# Fitting a helical minibinder to a β-sheet face

An exposed β-sheet poses an awkward chemical problem for a binder. Its surface mixes hydrocarbon, hydroxyl groups and charges, and every polar group that becomes covered must give up some of its water. Here the site belongs to a bacterial MaoC-like domain-containing protein, and consists of threonine-rich strands bordered by loops and a helix. A 64-residue minibinder meets it with an N-terminal loop and two helices.

Target sequence: MSRMREKAAQGLKAGDVFTVTRTFSQTETEAFGELTRDYNPVHYDPEFAGVRGFPQLILHGLLTAGMVCEVGGQLAWLATGMDFRFRGPVFFGDTITCTVTVTSVDQRGWAKAEALYTNQDGAVVVSAKMEGQLPRGEAQARLQERLEHGDPYNPLR

Starting binder sequence: DADDAGLYTPEEIAKLKKTAKAADKMAKKAKAKGPSKENREDEEMFLRIRDTLQAIVDAWEKLQ

The two are predicted to dock like this:
């Protein structure tokens, strides 16, 4: 059972922190481009990336930003708003750590969080703010029941 | 919170230290851009992230 799933079932509070780390392959990048139909030449044409000032092709911004969805999904977060700022390029083969900090949780389960995405060199490539509702009441009870029965729709550990 | 800090692994703590350092650097960069509302909000966010992460690291180290 994932640690984030367990924490979500117990309840989150301001100051809770979660990290996820990914290294992105060219195959994953190409699949994301096909799924989203994002064919911006900066992701495909090295000469165009060079004109834009990059030494090589860059990942799709939302592929990197989407790392927060691993955290939100494990927390059973129902997101109502996300604000991403793209602070620097991400290159194929970069290893990115997304660090999510819960900044507030109110009595109704409305929560806010902030995220910082850093590459292997410690440079910040994305920052984010998120808001939405954590599971509570019947939703929390259902989550707890599913965890007691092996968390059957969650392949992450 | 000392009990909550005990839930982090040494590998997670290393990531938090690195991220806190990155947040501090970004706060300084935001301040250096000038006194716009957007730059002040960025600086405040980065300082908040730095302080939260460093507090966890400090609490974890006291448990060791």
């Amino acid at each position: 059972m994932s640690r984030m799933r367990e924490k979500a079932a117990q309840g989150l509070k301001a100051g809770d922190v979660f990290t996820v780390t990914r290294t992105f392959s060219q195959t994953e990048t190409e699949a994301f481009g096909e799924l989203t139909r994002d064919y911006n030449p900066v992701h495909y044409d090295p000469e165009f990336a060079g004109v834009r000032g990059f030494p090589q092709l860059i990942l799709h911004g939302l592929l990197t930003a989407g790392m927060v969805c691993e955290v939100g999904g494990q927390l059973a977060w129902l997101a109502t708003g996300m604000d991403f700022r793209f602070r620097g390029p991400v290159f194929f083969g970069d290893t990115i750590t997304c660090t999510v900090t819960v900044t507030s949780v109110d009595q109704r389960g409305w929560a806010k969080a902030e995220a910082l995405y850093t590459n292997q060199d410690g440079a910040v490539v994305v920052s984010a703010k998120m808001e939405g509702q954590l599971p509570r009441g019947e939703a929390q009870a259902r989550l707890q029941e599913r965890l007691e029965h092996g968390d059957p729709y969650n392949p992450l550990r | 919170d000392a009990d909550d800090a005990g839930l982090y692994t040494p590998e997670e703590i290393a990531k938090l230290k690195k991220t806190a350092k990155a947040a501090d650097k970004m706060a300084k960069k935001a301040k250096a851009k000038g006194p716009s509302k957007e730059n002040r909000e960025d600086e405040e966010m980065f300082l908040r992230i730095r302080d939260t992460l460093q507090a966890i690291v400090d609490a974890w180290e006291k448990l060791q």

All structures and binding effects described here are model predictions, not experimental findings. Each trial makes one substitution in the running best, which is initially the starting binder.

## Helix 1 and the strand surface

Trial 1 makes K18V in helix 1. Against the target, this form is predicted to perform better than the running best. The lysine donates a hydrogen bond to the backbone of target Q120, whereas valine only grazes target G122. Elsewhere, binder Y8 gains contact with target V17. An exposed hydrogen bond from a flexible lysine may be worth little, although the local contacts do not clearly explain the gain. K18V is carried forward.

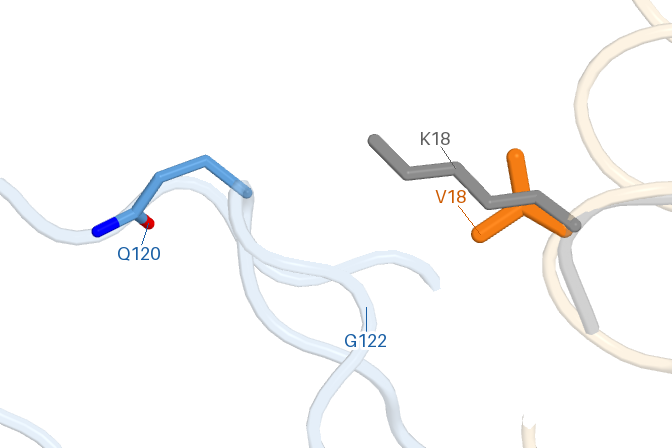
K18V with target Q120 and G122, showing the old side chain in gray, the new one in orange and target residues in blue. Throughout, dashed lines are the polar contacts of just the one model drawn; the text follows the consensus of the predictions, so the two can differ.

If L16M is introduced in helix 1, as in trial 2, the predicted verdict for binding is no appreciable change. Leucine and methionine both rest against target V17, which suggests that either hydrophobic shape can cover this valine. The running best keeps L16.

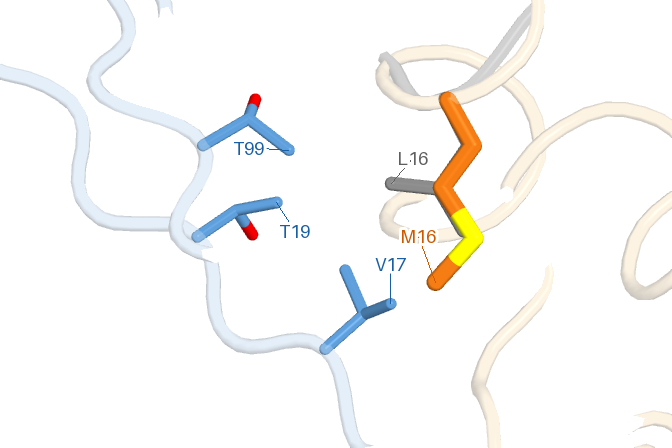
L16M with target V17, T19 and T99.

## Aromatic side chains at the interface

Trial 3 makes F46L in helix 2, and the variant's computed affinity is lower than that of the running best. Both side chains lie against target L116, so the contact itself survives. The likely difference is its extent, since a broad aromatic ring can cover more surface than the smaller, branched leucine. F46 stays.

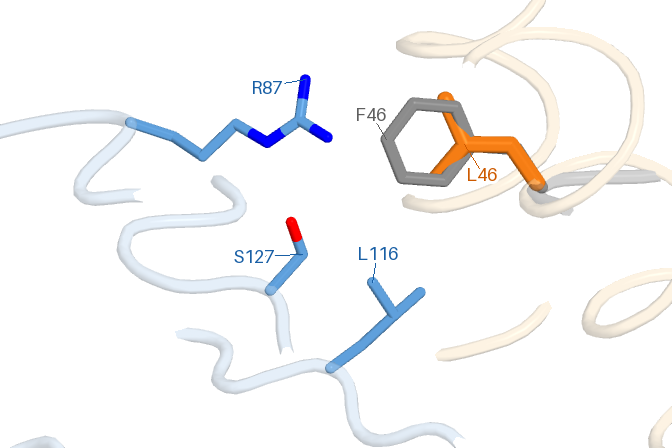
F46L with target R87, L116 and S127.

In trial 4, Y8A in the N-terminal loop reduces predicted binding. Tyrosine leans on target R3 and V17 and forms a hydrogen bond to the V17 backbone, while alanine keeps no lasting contact. The losses spread: binder D4 gives up its salt bridge to target K13, binder L16 its contact with target V17, and binder T19 its hydrogen bond to target T99. Y8 thus appears to help seat both the loop and helix 1, and it is retained.

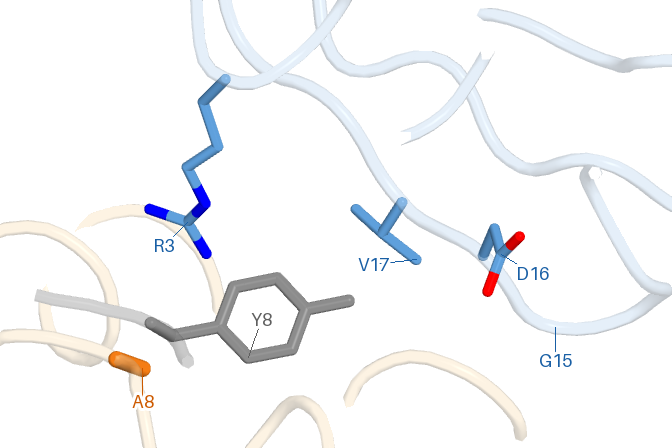
Y8A with target R3, G15, D16 and V17.

## Where the helices cross the sheet

The T52I form, made in helix 2 for trial 5, is predicted to perform on a par with the running best. Threonine and isoleucine both branch at the β-carbon, and both sit against target T101. Exchanging the hydroxyl for more hydrocarbon brings no new partner, and T52 remains.

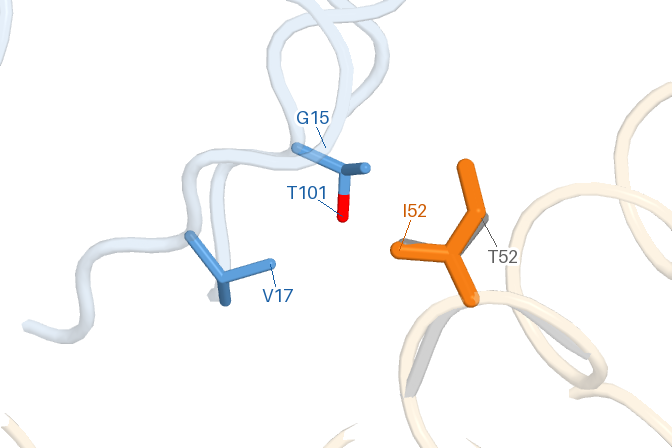
T52I with target G15, V17 and T101.

Trial 6 introduces K15Y in helix 1, and the modelled verdict for binding is impairment. Lysine has a long hydrocarbon stem and a polar tip, and here it lies along target T97 while hydrogen bonding to target T21. Tyrosine preserves the T97 contact but loses the hydrogen bond, probably because its rigid ring cannot place a hydroxyl where the flexible lysine places its amine. Binder K15 is kept.

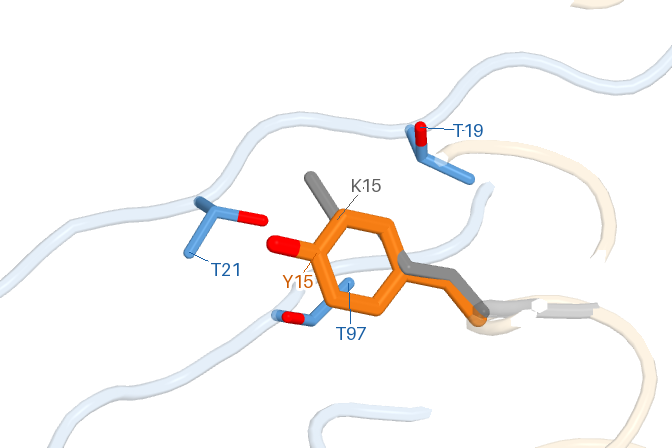
K15Y with target T19, T21 and T97.

Trial 7 returns to helix 2 with F46D, whose predicted affinity falls below that of the running best. Phenylalanine covers target L116, but aspartate scarcely reaches it, and a carboxylate is a poor partner for a leucine. Taken with F46L, this suggests that the position needs size as well as nonpolar character. F46 again stays.

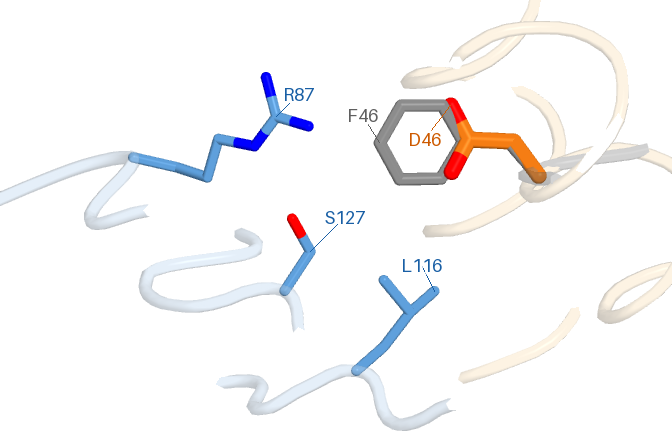
F46D with target R87, L116 and S127.

In trial 8, T52N in helix 2 does not appreciably alter predicted binding. Asparagine leaves target T101, settles against target G15 and hydrogen bonds to its backbone. The new interaction may simply offset the old. With threonine, isoleucine and asparagine all faring alike, the position appears tolerant, and T52 is kept.

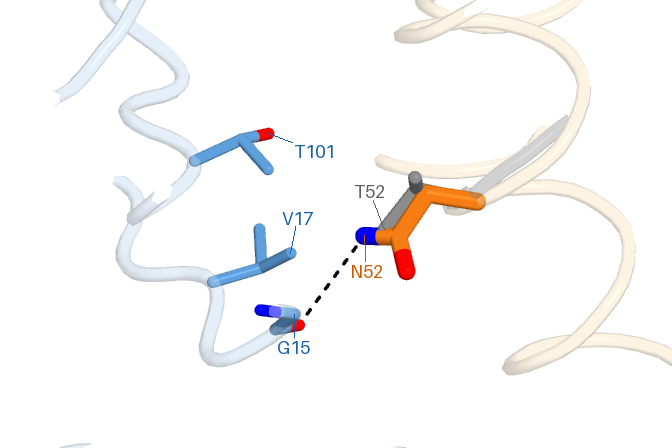
T52N with target G15, V17 and T101.

Trial 9 makes T19S in the binder's helix 1, a form expected to perform about as well as the running best. Serine preserves both the hydrogen bond and the close contact with target T99 but, lacking a methyl group, no longer meets target L116. Binder I49 also loses target L116, while binder F46 gains target S127. The shared hydroxyl may be the useful feature, though no variant here removes it. Binder T19 remains.

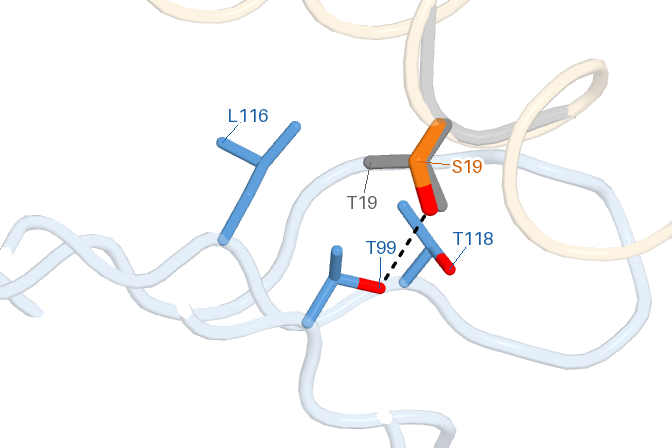
Binder T19S with target T99, L116 and T118.

## The periphery and the N-terminal loop

With L7D introduced into the loop in trial 10, the computed verdict for binding is essentially no change. Leucine only brushes target R3, and aspartate does the same. A carboxylate might be expected to pair with that arginine, but no salt bridge forms: proximity alone does not ensure suitable geometry. L7 is retained.

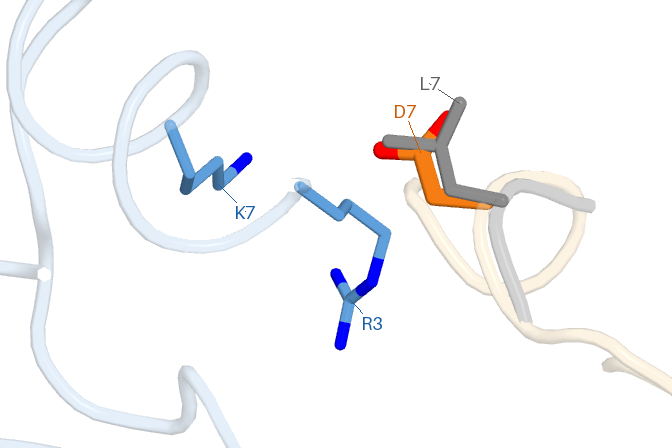
L7D with target R3 and K7.

The K29A variant of trial 11 has about the same predicted affinity as the running best. Neither lysine nor alanine makes persistent contact with the target from this position in helix 1, and both suit a helix, so there is presumably little to gain or lose. K29 stays.

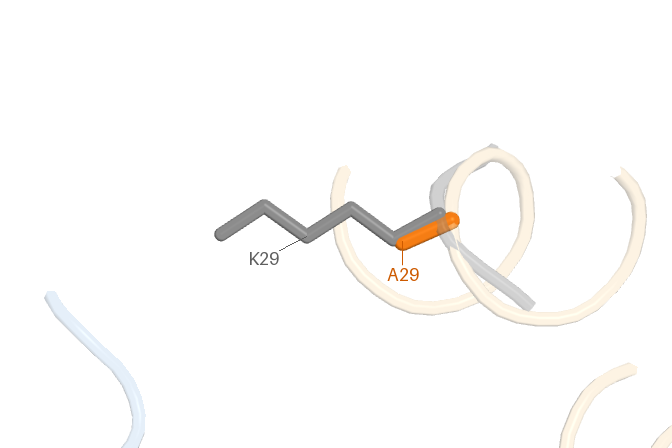
K29A, with no target residue near enough to be drawn.

In trial 12, D1S at the binder's N-terminus boosts predicted binding. Aspartate has no stable partner. Serine lies against target G15, forms a backbone-to-backbone hydrogen bond with it, and also hydrogen bonds through its backbone to target D16. Binder Y8 meanwhile loses its packing against target V17.

Because the new bonds use the main chain, the benefit may owe less to serine's hydroxyl than to removing a negative charge, which could let the terminus approach the acidic target D16. D1S joins K18V in the running best.

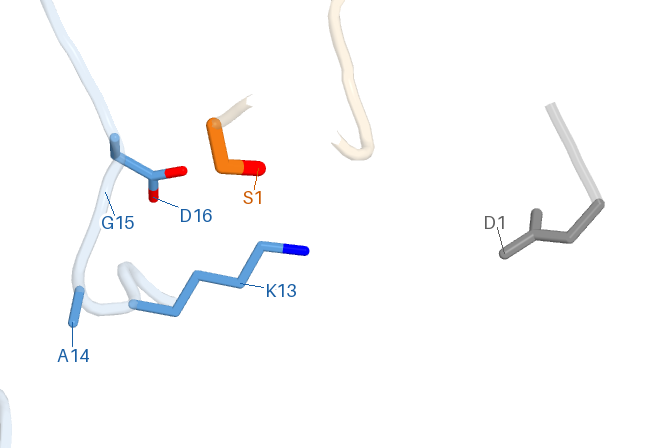
D1S with target K13, A14, G15 and D16, the old binder overlaid on the new pose.

Trial 13 makes D3A in the same loop, and this form is predicted to match the running best. Aspartate makes only glancing contact with target K13, and alanine has no steady contact at all. With no salt bridge to lose, the charge seems dispensable, but its removal brings no evident benefit. D3 remains.

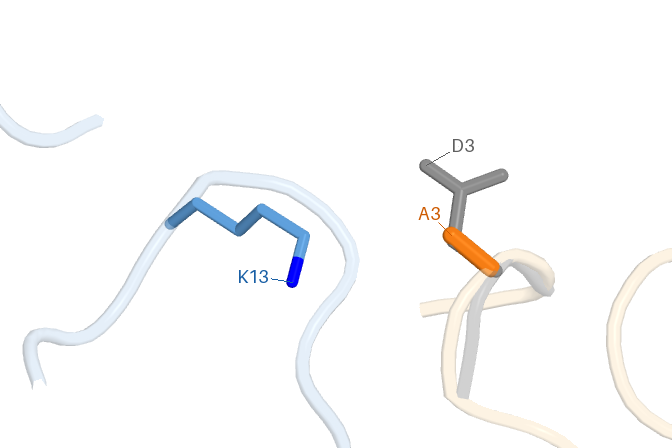
D3A with target K13.

If D3L is introduced instead, in trial 14, the predicted verdict is again no real change in binding. Leucine does settle against target K13, which aspartate hardly touches. Contact with a mobile lysine on a target loop probably buries too little surface to matter, and D3 is kept.

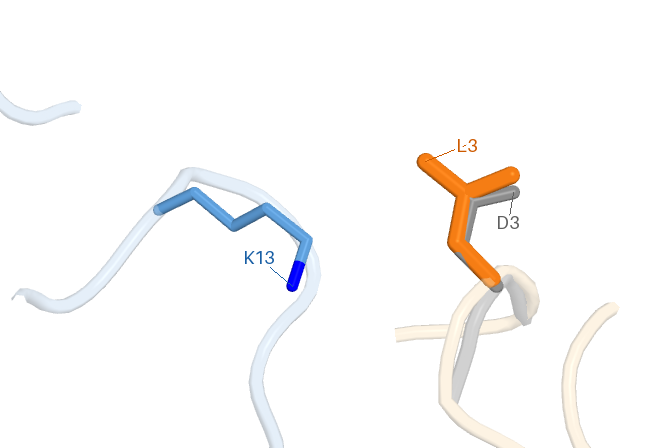
D3L with target K13.

## Charged residues beside the target's helix

Trial 15 makes E12K in helix 1, and the variant's modelled affinity is lower than that of the running best. Glutamate forms a salt bridge with target R3. Lysine reverses the charge and instead hydrogen bonds to the backbone of target V17. Binder Y8 loses its own bond to that backbone and its contact with target R3, and binder K15 comes away from target T97. The new bond apparently cannot repay the lost ion pair and the disturbed neighbors. E12 stays.

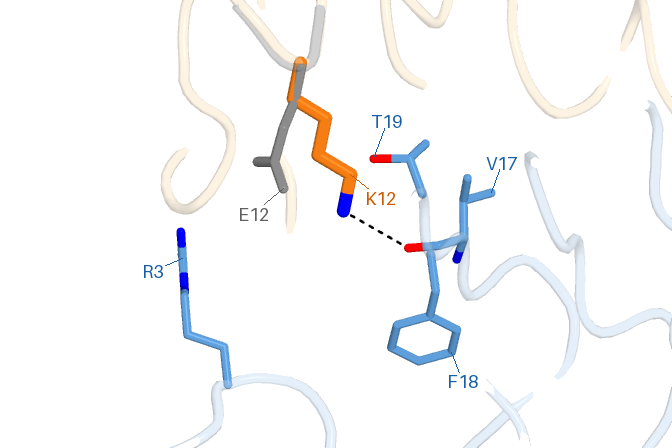
E12K with target R3, V17, F18 and T19.

In trial 16, the loop substitution D4Y weakens predicted binding. Aspartate forms salt bridges with target K7 and K13, despite lying near the like-charged target D16. Tyrosine finds no lasting partner, and binder S1 loses its packing and backbone pairing with target G15. A new backbone hydrogen bond from binder L7 to target R3 seems insufficient compensation. The salt bridges probably help position the terminus, and D4 is retained.

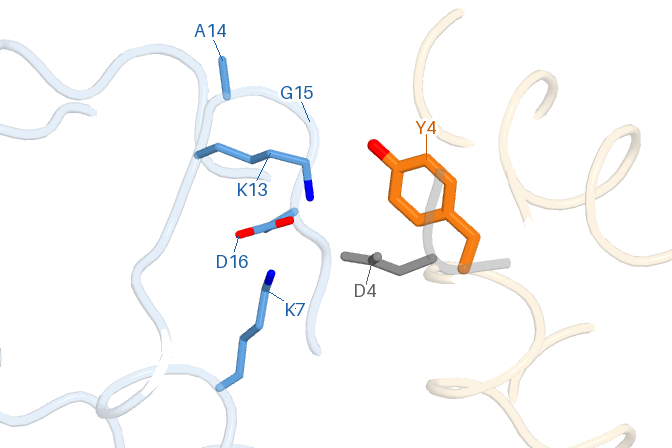
D4Y with target K7, K13, A14, G15 and D16.

## Helix 2 near target V17

Trial 17 makes L53N in helix 2, and this form is predicted to outperform the running best. Leucine rests on target V17 and T99. Asparagine keeps the V17 contact and exchanges the T99 contact for a hydrogen bond to target T101. Binder K15 also gains contact with target T19, and binder F46 with target S127.

A plausible reading is that an amide suits this threonine-rich patch because it offers a partner to a hydroxyl, which leucine cannot do. Its smaller size may also let the helices settle. L53N is carried forward.

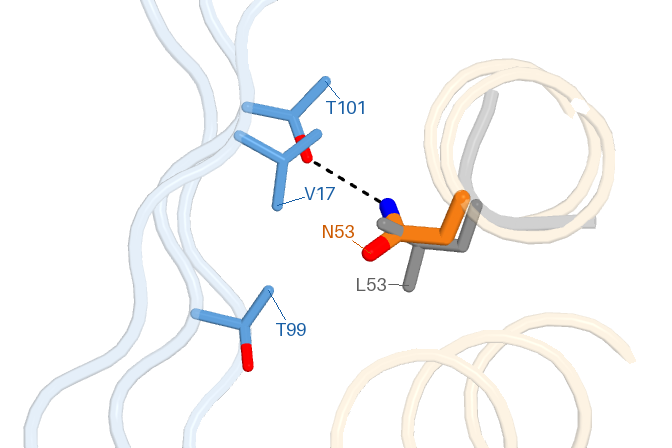
L53N with target V17, T99 and T101.

When trial 18 introduces I56V, one turn farther along helix 2, the computed verdict for binding is little or no change. Isoleucine sits against target V17, whereas the shorter valine only skims target G15 and V17. Binder S1 gains packing against target D16, and binder Y8 against target V17, which may balance the loss. I56 is kept.

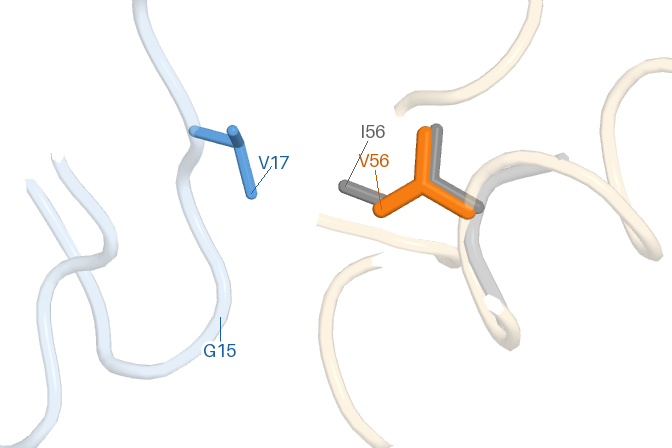
I56V with target G15 and V17.

## The interface as a whole

The best design overall carries D1S, K18V and L53N. It is predicted to bind far better than the starting binder, and its interface is modelled with confidence.

Final binder sequence: SADDAGLYTPEEIAKLKVTAKAADKMAKKAKAKGPSKENREDEEMFLRIRDTNQAIVDAWEKLQ

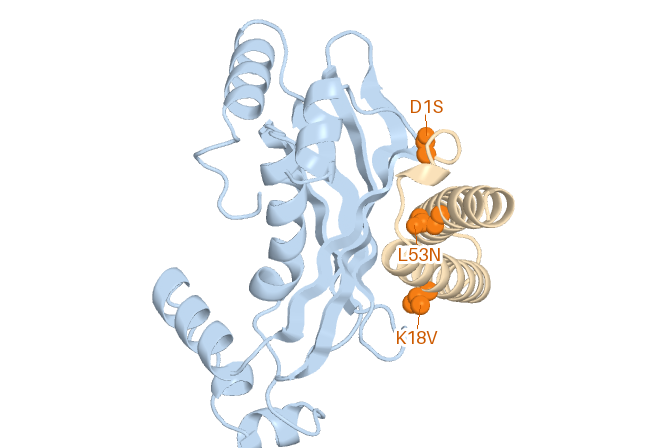
The final complex, with the target in pale blue, the binder in pale orange and side chains that differ from the start as orange spheres.

Over the sheet, the predictions favor side chains matched to each local patch: a large aromatic at binder position 46 against target L116, leucine or methionine at 16 against target V17, and hydrogen-bonding partners for the threonines. These are lysine at binder position 15 for target T21, threonine or serine at 19 for target T99, and asparagine at 53 for target T101. Valine is preferred to lysine at binder position 18. Salt bridges from binder D42 to target R87 and from binder R48 to target E114 also appear in the model, but no trial tests them.

Around the N-terminal loop, the predictions favor carboxylates at binder positions 4 and 12, facing target K7, K13 and R3, along with tyrosine at 8 and a small neutral residue such as serine at 1. Binder positions 3, 7, 29, 52 and 56 tolerate the substitutions tried. The changes to avoid, on these predictions, are shrinking the binder's aromatics at 8 and 46, breaking the ion pairs at 4 and 12, and replacing the flexible lysine at 15 with a ring that misses its hydrogen bond.